The target is a single-stranded DNA-binding protein from a Thermoproteota archaeon: MFVKVNELTPDMNEVNIKVRVLEAGELKEIQTFRGERTLSEAVVGDETGRITLTLWGEHAGKVSAGDAIEIKNGYTRVFRGELRLNLGSRGTIEKIADSEVPSIEEVPEISPQVPEGYEPRRRGGRDFRRGRSYSRRRY

The starting design is an 83-residue minibinder: MTAEERFLRFMRFLDGEEEATPQDERFLAALERLSTEAEFEFFVEAQLPVLRDELGPRLFRYYRRDFRRRLERVWRRAMRRRQ

Here is the predicted structure of the unmutated complex.
């Protein structure tokens, strides 16, 4: 159920993990196809390593360096060859006791690697215009 | 309207087969303004959590490559027009 940073692999869903926040970045805004959204980035870790965490929407800006946090229903993605952890609206973040995670100084400077030969699992092999009936709705 | 139906309407908009909403127009302007591969990659990455949240993880995986492909087509067309 709960995993360690070194157990993270690409395209995991429902990631539950307890980590120390090592660094917390500023809020950013970006235009999305559903309107403007906020995000922030943080570096987080446990006794097995560290990873970049992207906090989307309501989670953005909610952590500070030194925080001990529990993430439920996070997910992983590869971005520009780097494995990253993400927390969107389907997941939660809570502060937890400091004793549950190592101090900043105890977090190794190693990160999970993207496996050699990695390809995204999703193969959208159908052109939705060719192999799929869709109607253009006029409502 | 289901989340999948709303998303497919947006995909038709990107293909020029649907009328733009004001939100669609703001999105298109932001996409067409991007100047570099790095800007484009970050922009796309920022869309994916929204897509995942809207569709859930199964449909997100099903559509994410086609979604990215459409965005890239629009962006590269805009880049060519600026040359």
């Amino acid at each position: 159920m709960f995993v360690k940073v070194n157990e993270l692999t690409p395209d995991m869903n429902e990631v539950n993990i307890k980590v120390r926040v090592l660094e917390a970045g500023e809020l950013k805004e970006i235009q999305t196809f559903r309107g403007e959204r906020t995000l922030s980035e943080a570096v987080v870790g446990d006794e097995t390593g560290r990873i970049t965490l992207t906090l989307w929407g309501e989670h953005a800006g909610k952590v500070s360096a030194g925080d001990a946090i529990e993430i439920k229903n996070g997910y992983t993605r590869v971005f520009r060859g780097e494995l990253r952890l993400n927390l969107g609206s389907r997941g939660t973040i809570e502060k937890i006791a400091d004793s549950e995670v190592p101090s900043i100084e105890e977090v190794p400077e190693i990160s999970p690697q993207v496996p050699e030969g990695y390809e995204p699992r999703r193969r959208g092999g159908r052109d939705f215009r060719r192999g799929r009936s869709y109607s253009r709705r006029r409502y | 309207m289901t989340a999948e139906e709303r998303f497919l309407r947006f995909m038709r908009f990107l293909d020029g087969e649907e009328e733009a909403t004001p939100q669609d127009e703001r999105f298109l302007a932001a996409l067409e303004r991007l100047s570099t591969e790095a800007e484009f990659e970050f922009f796309v990455e920022a869309q994916l959590p929204v897509l995942r949240d809207e569709l859930g993880p199964r449909l997100f995986r099903y559509y994410r490559r086609d979604f990215r492909r459409r965005l890239e087509r629009v962006w590269r067309r805009a880049m060519r027009r600026r040359q």

The site combines hydrophobic and aromatic target residues, including Ile30, Phe33, Trp56, Tyr75 and Phe79, with arginines such as Arg34, Arg77 and Arg90. Binder helix 3 runs across this surface, helix 2 meets target residues 31 to 34, and helices 1 and 4 reach both Phe33 and the target's arginine-rich tail. All structures and binding effects here are computed, and confirming them would take experiments.

## Trial 1

Phe27Trp + Glu45Arg is predicted to be deleterious. In helix 2, tryptophan still rests against target Thr32 and Phe33. In helix 3, Arg45 keeps contact with target Phe79 but forfeits the salt bridge to Arg77. Reversing a charge beside an arginine is the likely problem, although the changes are not tested separately.

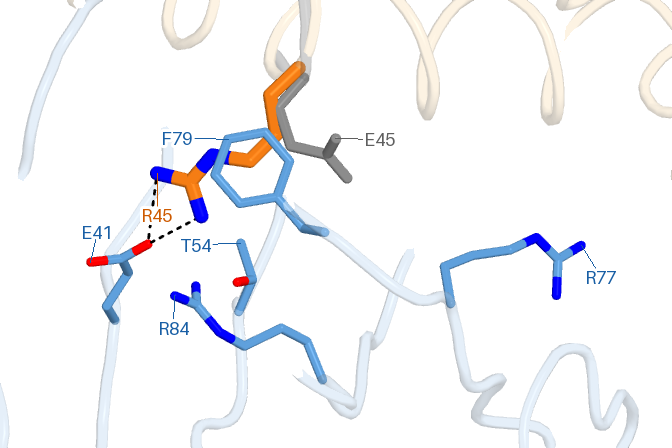
Glu45Arg, with the old side chain gray, the new one orange, and target Glu41, Thr54, Arg77, Phe79 and Arg84 blue. Here and below, any dashes link polar atoms that lie close in one sampled model; the text counts only contacts that most of the models share.

## Trial 2

Gly56Gln + Tyr62Leu leaves predicted binding unchanged. Loop position 56 only grazes target Arg90 with either residue. In helix 4, leucine gives up tyrosine's hydrogen bond to target Arg126 and the pose shifts, suggesting that this bond is dispensable.

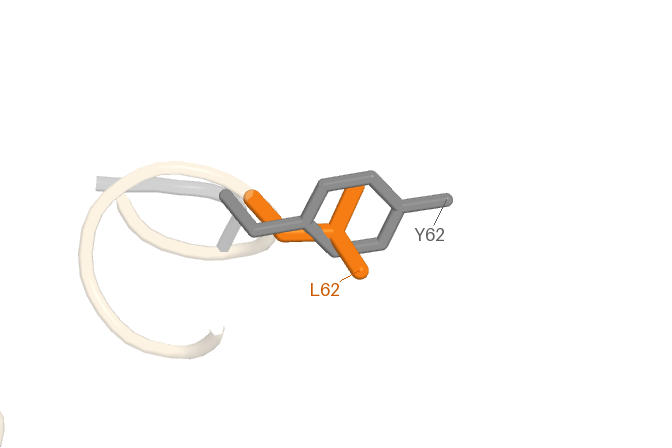
Tyr62Leu, with the old binder superimposed on the new pose and no target residue near enough to draw.

## Trial 3

Gln23Met is predicted to be neutral. This helix 2 residue loses its hydrogen bond to the backbone of target Arg34, but lies against Arg34 and Gly35 in a shifted pose. The packing may compensate for the bond.

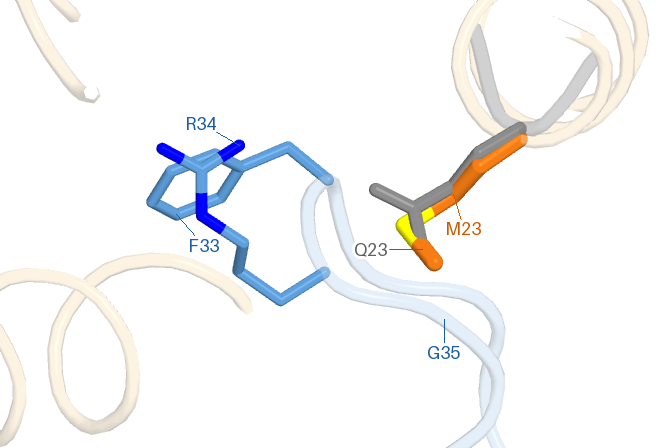
Gln23Met beside target Phe33, Arg34 and Gly35.

## Trial 4

Phe60Asn is predicted to be harmless. The helix 4 ring leans on target Arg77, whereas asparagine finds no lasting partner. Either the ring contributes little, or new packing between binder Glu54 and target Arg34 offsets its loss.

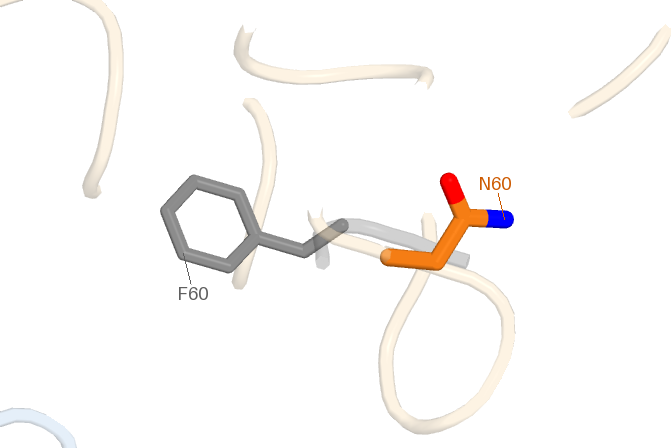
Phe60Asn, with the old binder overlaid on the new pose and no target residue within drawing range.

## Trial 5

With Arg52Phe, predicted binding is unchanged. In helix 3, arginine hydrogen-bonds to target Asn13 and, through its backbone, to Arg90, while touching Tyr75. The pose shifts and phenylalanine loses both bonds, but its packing against Asn13 and Tyr75 apparently suffices.

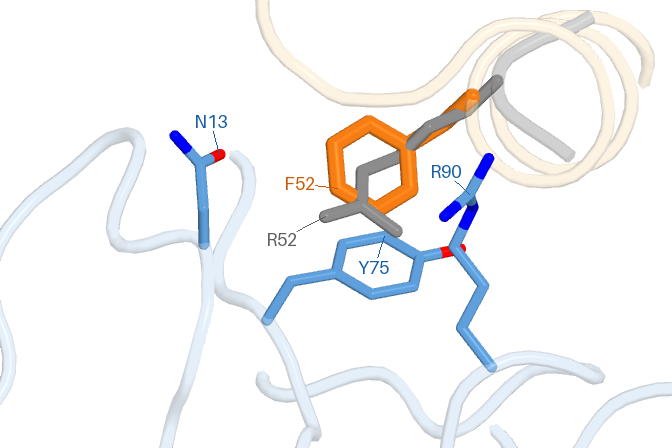
Arg52Phe with target Asn13, Tyr75 and Arg90.

## Trial 6

Gln23Trp + Pro57Gly underperforms in silico. Tryptophan loses glutamine's hold on target Arg34 and only brushes Gly35, while glycine drops proline's faint contact with target Asn13. The binder shifts, losing some helix 3 contacts with target Ser89 and Arg90. Since methionine is tolerated at 23, tryptophan's bulk or glycine's flexibility in helix 4 is a likelier cause than the missing glutamine hydrogen bond.

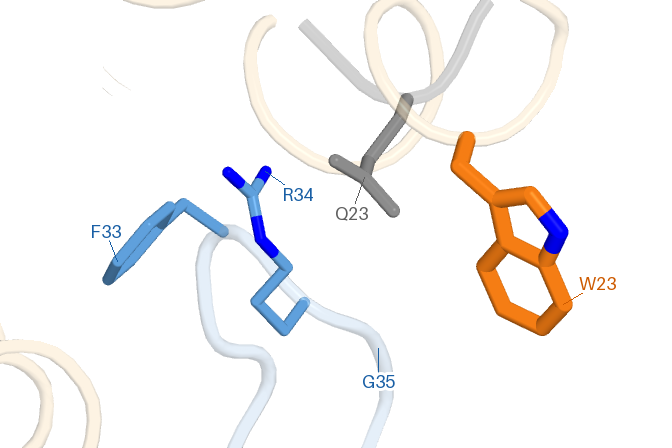
Gln23Trp near target Phe33, Arg34 and Gly35.

## Trial 7

Glu17Lys is predicted to be neutral. This charge reversal in a binder loop removes a salt bridge to target Arg129, so that pairing with the tail seems to matter little.

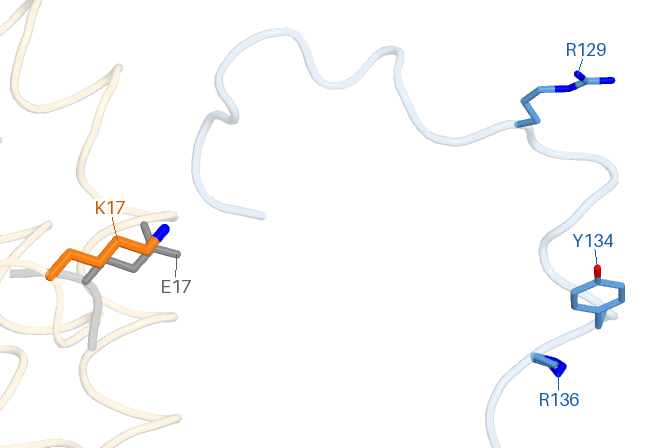
Glu17Lys with target Arg129, Tyr134 and Arg136.

## Trial 8

Glu54Leu + Pro57Ala reduces predicted binding. Leucine in helix 3 settles against target Phe33 and Arg34 but cannot keep glutamate's salt bridge to Arg34. Alanine loses the light touch on target Asn13. The missing charge may be responsible, but both trials that replace binder Pro57 fare worse, so its rigidity may also matter.

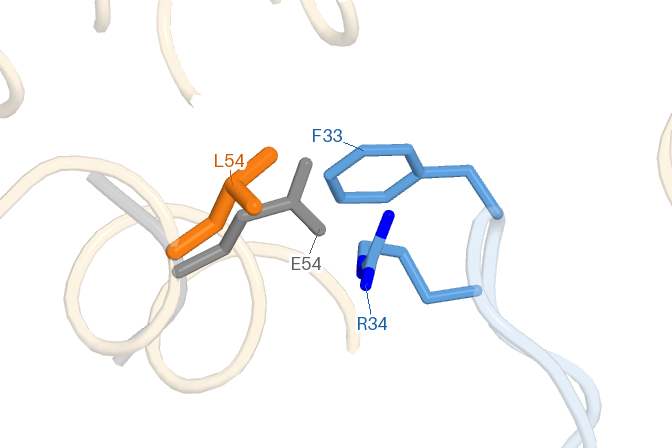
Glu54Leu beside target Phe33 and Arg34.

## Trial 9

Arg52Tyr + Arg70Met is predicted to be harmless. Tyrosine loses the hydrogen bond to target Asn13 but preserves the Tyr75 contact and the backbone bond to Arg90. In helix 4, position 70 trades target Phe128 for Tyr134. Binder position 52 again appears to accept a ring.

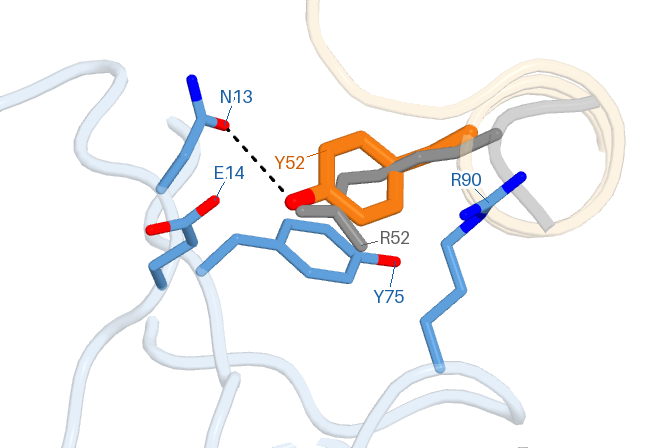
Arg52Tyr with target Asn13, Glu14, Tyr75 and Arg90.

## Trial 10

Met11Thr + Gln47Lys is predicted to be strongly deleterious. The variant cannot be placed reliably, so only the old contacts offer clues. Met11 in helix 1 touches target Phe128, while Gln47 in helix 3 hydrogen-bonds to the backbone of target Gln31 and Phe33. An amide both donates and accepts hydrogen bonds, whereas lysine only donates and adds positive charge near a basic surface. That mismatch is a plausible cause, though Met11Thr may contribute.

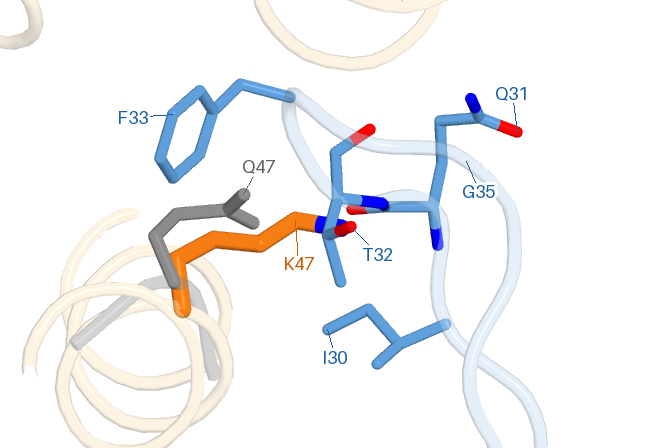
Gln47Lys, with the variant overlaid on the earlier pose, among target Ile30, Gln31, Thr32, Phe33 and Gly35.

## Trial 11

Glu41Asp + Arg65Glu outperforms the starting design in silico. In helix 3, Glu41 hardly reaches target Phe79, whereas the shorter aspartate fits against Phe79 and Arg80 and forms a salt bridge with the latter. In helix 4, position 65 only skims the target's tail arginines before and after, but becoming negative probably eases repulsion. Either change could supply the gain, and both enter the best design so far.

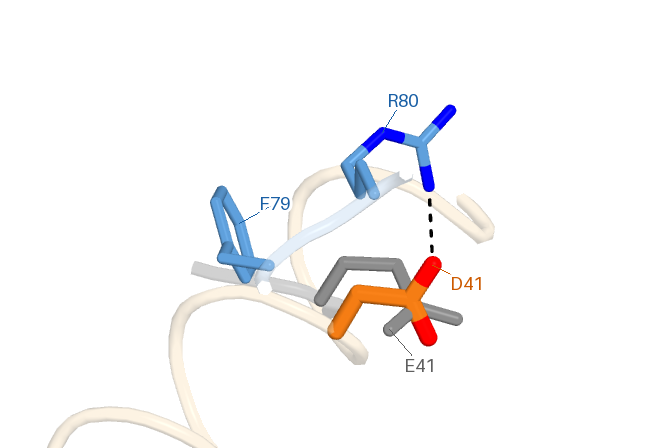
Glu41Asp beside target Phe79 and Arg80.

## Trial 12

Adding Arg26Gly + Phe42Ile greatly improves predicted binding. Position 26 in helix 2 remains at the fringe of target Gln31. In helix 3, Phe42 contacts target Ile30, Leu39 and Phe79, and isoleucine keeps only Phe79. Binder Asp53 gains contact with target Gly88, but other packing disappears, so the contacts do not explain the gain. Shedding a positive charge may help. Both changes are carried forward.

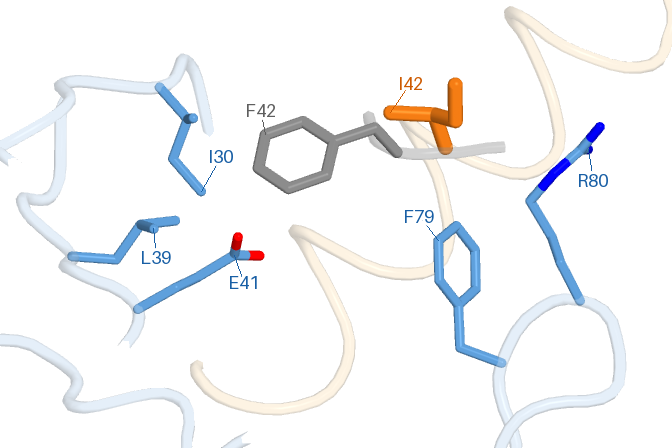
Phe42Ile with target Ile30, Leu39, Glu41, Phe79 and Arg80.

## Trial 13

Phe27His + Phe40Asp is predicted to be very harmful relative to the best design so far. No dependable pose emerges. Phe27 covers target Thr32 and Phe33, a role that the more polar histidine may fill poorly. Phe40 has no stable target contact, but aspartate there could destabilize helix 3 or the binder's fold.

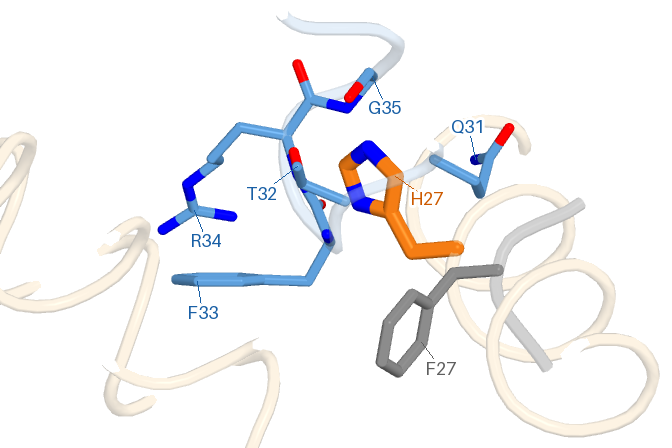
Phe27His, with the variant superimposed on the earlier pose, beside target Gln31, Thr32, Phe33, Arg34 and Gly35.

## Trial 14

Pro49His is predicted to be highly beneficial. Histidine retains proline's packing against target Trp56 and adds a hydrogen bond to Tyr75. The pose shifts, giving up contacts with target Arg37 while binder Phe7, Ala30 and Asp41 gain packing. Removing a proline from within helix 3 may also relieve strain, so the new bond need not be the whole explanation. This change is kept.

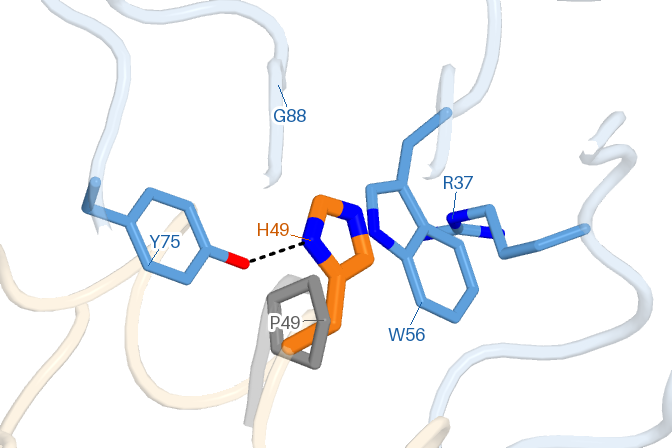
Pro49His among target Arg37, Trp56, Tyr75 and Gly88.

## Trial 15

Phe43Leu + Gln47Ser is predicted to be neutral against the best design so far. In helix 3, leucine loses most of the ring's contact with target Gln31. Serine drops the bond to Gln31 but still touches target Thr32 and bonds to the Phe33 backbone as the pose shifts. A small, uncharged polar residue thus seems able to stand in for glutamine. Neither change is kept.

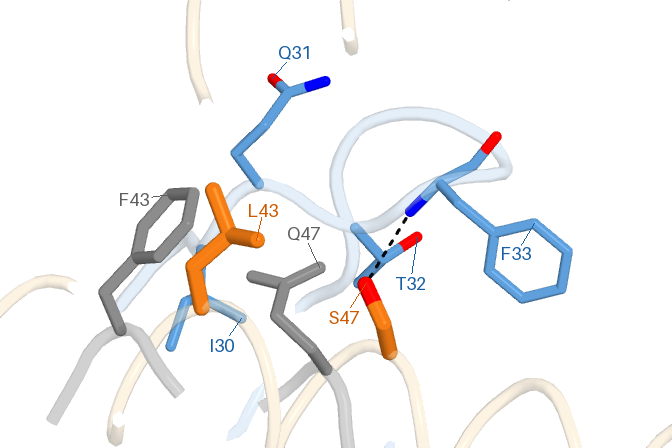
Phe43Leu + Gln47Ser with target Ile30, Gln31, Thr32 and Phe33.

## Trial 16

Arg61Met + Tyr62Phe leaves predicted binding unchanged. In helix 4, methionine loses a marginal contact with target Asn13. Phenylalanine, lacking the hydroxyl, loses the hydrogen bond and packing with target Arg126, which again look dispensable. These changes are not carried forward.

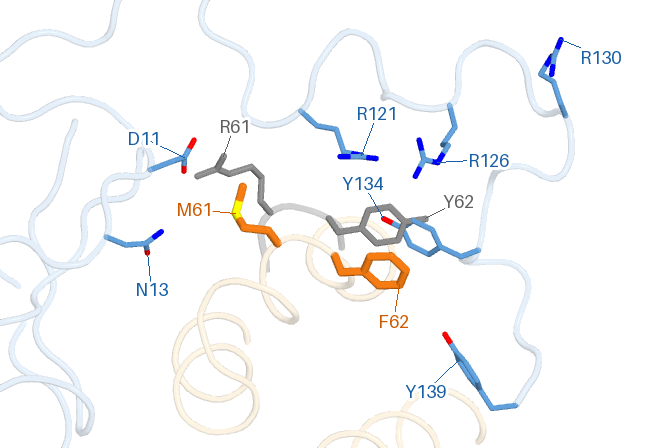
Arg61Met + Tyr62Phe with target Asp11, Asn13, Arg121, Arg126, Arg130, Tyr134 and Tyr139.

## The final design

The best design overall comes from trial 14 and far outperforms the start in silico. It carries Arg26Gly + Glu41Asp + Phe42Ile + Pro49His + Arg65Glu: MTAEERFLRFMRFLDGEEEATPQDEGFLAALERLSTEAEFDIFVEAQLHVLRDELGPRLFRYYREDFRRRLERVWRRAMRRRQ

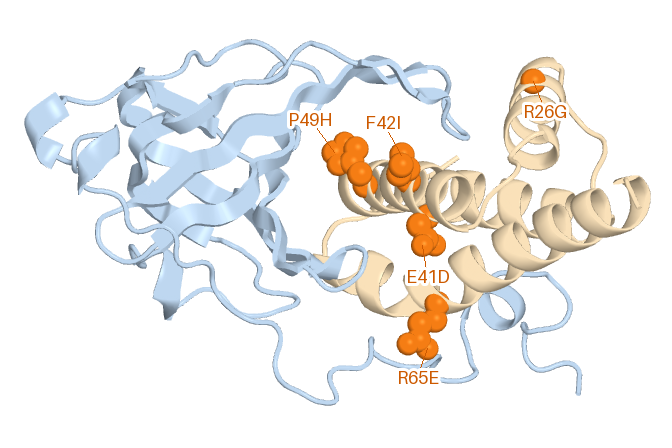
The final complex, with the target pale blue, the binder pale orange and side chains that differ from the start as orange spheres.

The predictions favor an interface carried by binder helix 3, with acidic side chains facing target arginines: Asp41 with Arg80, Glu45 with Arg77 and Glu54 with Arg34. The clearest single preference is histidine over proline at binder position 49, beside target Trp56 and Tyr75. Binder Gly26 with Ile42, and Asp41 with Glu65, are supported only as pairs. Around target Thr32 and Phe33, the predictions appear to favor a hydrophobic ring at binder position 27 and an uncharged hydrogen-bonding residue at 47.

Binder position 52 accepts arginine or an aromatic ring, and 17, 60, 61, 62 and 70 tolerate the replacements tried. The warnings all come from paired changes and are therefore tentative: avoid positive charge at 45 or 47, loss of the acid at 54, polar replacements for Met11, Phe27 or Phe40, tryptophan at 23, and removal of Pro57.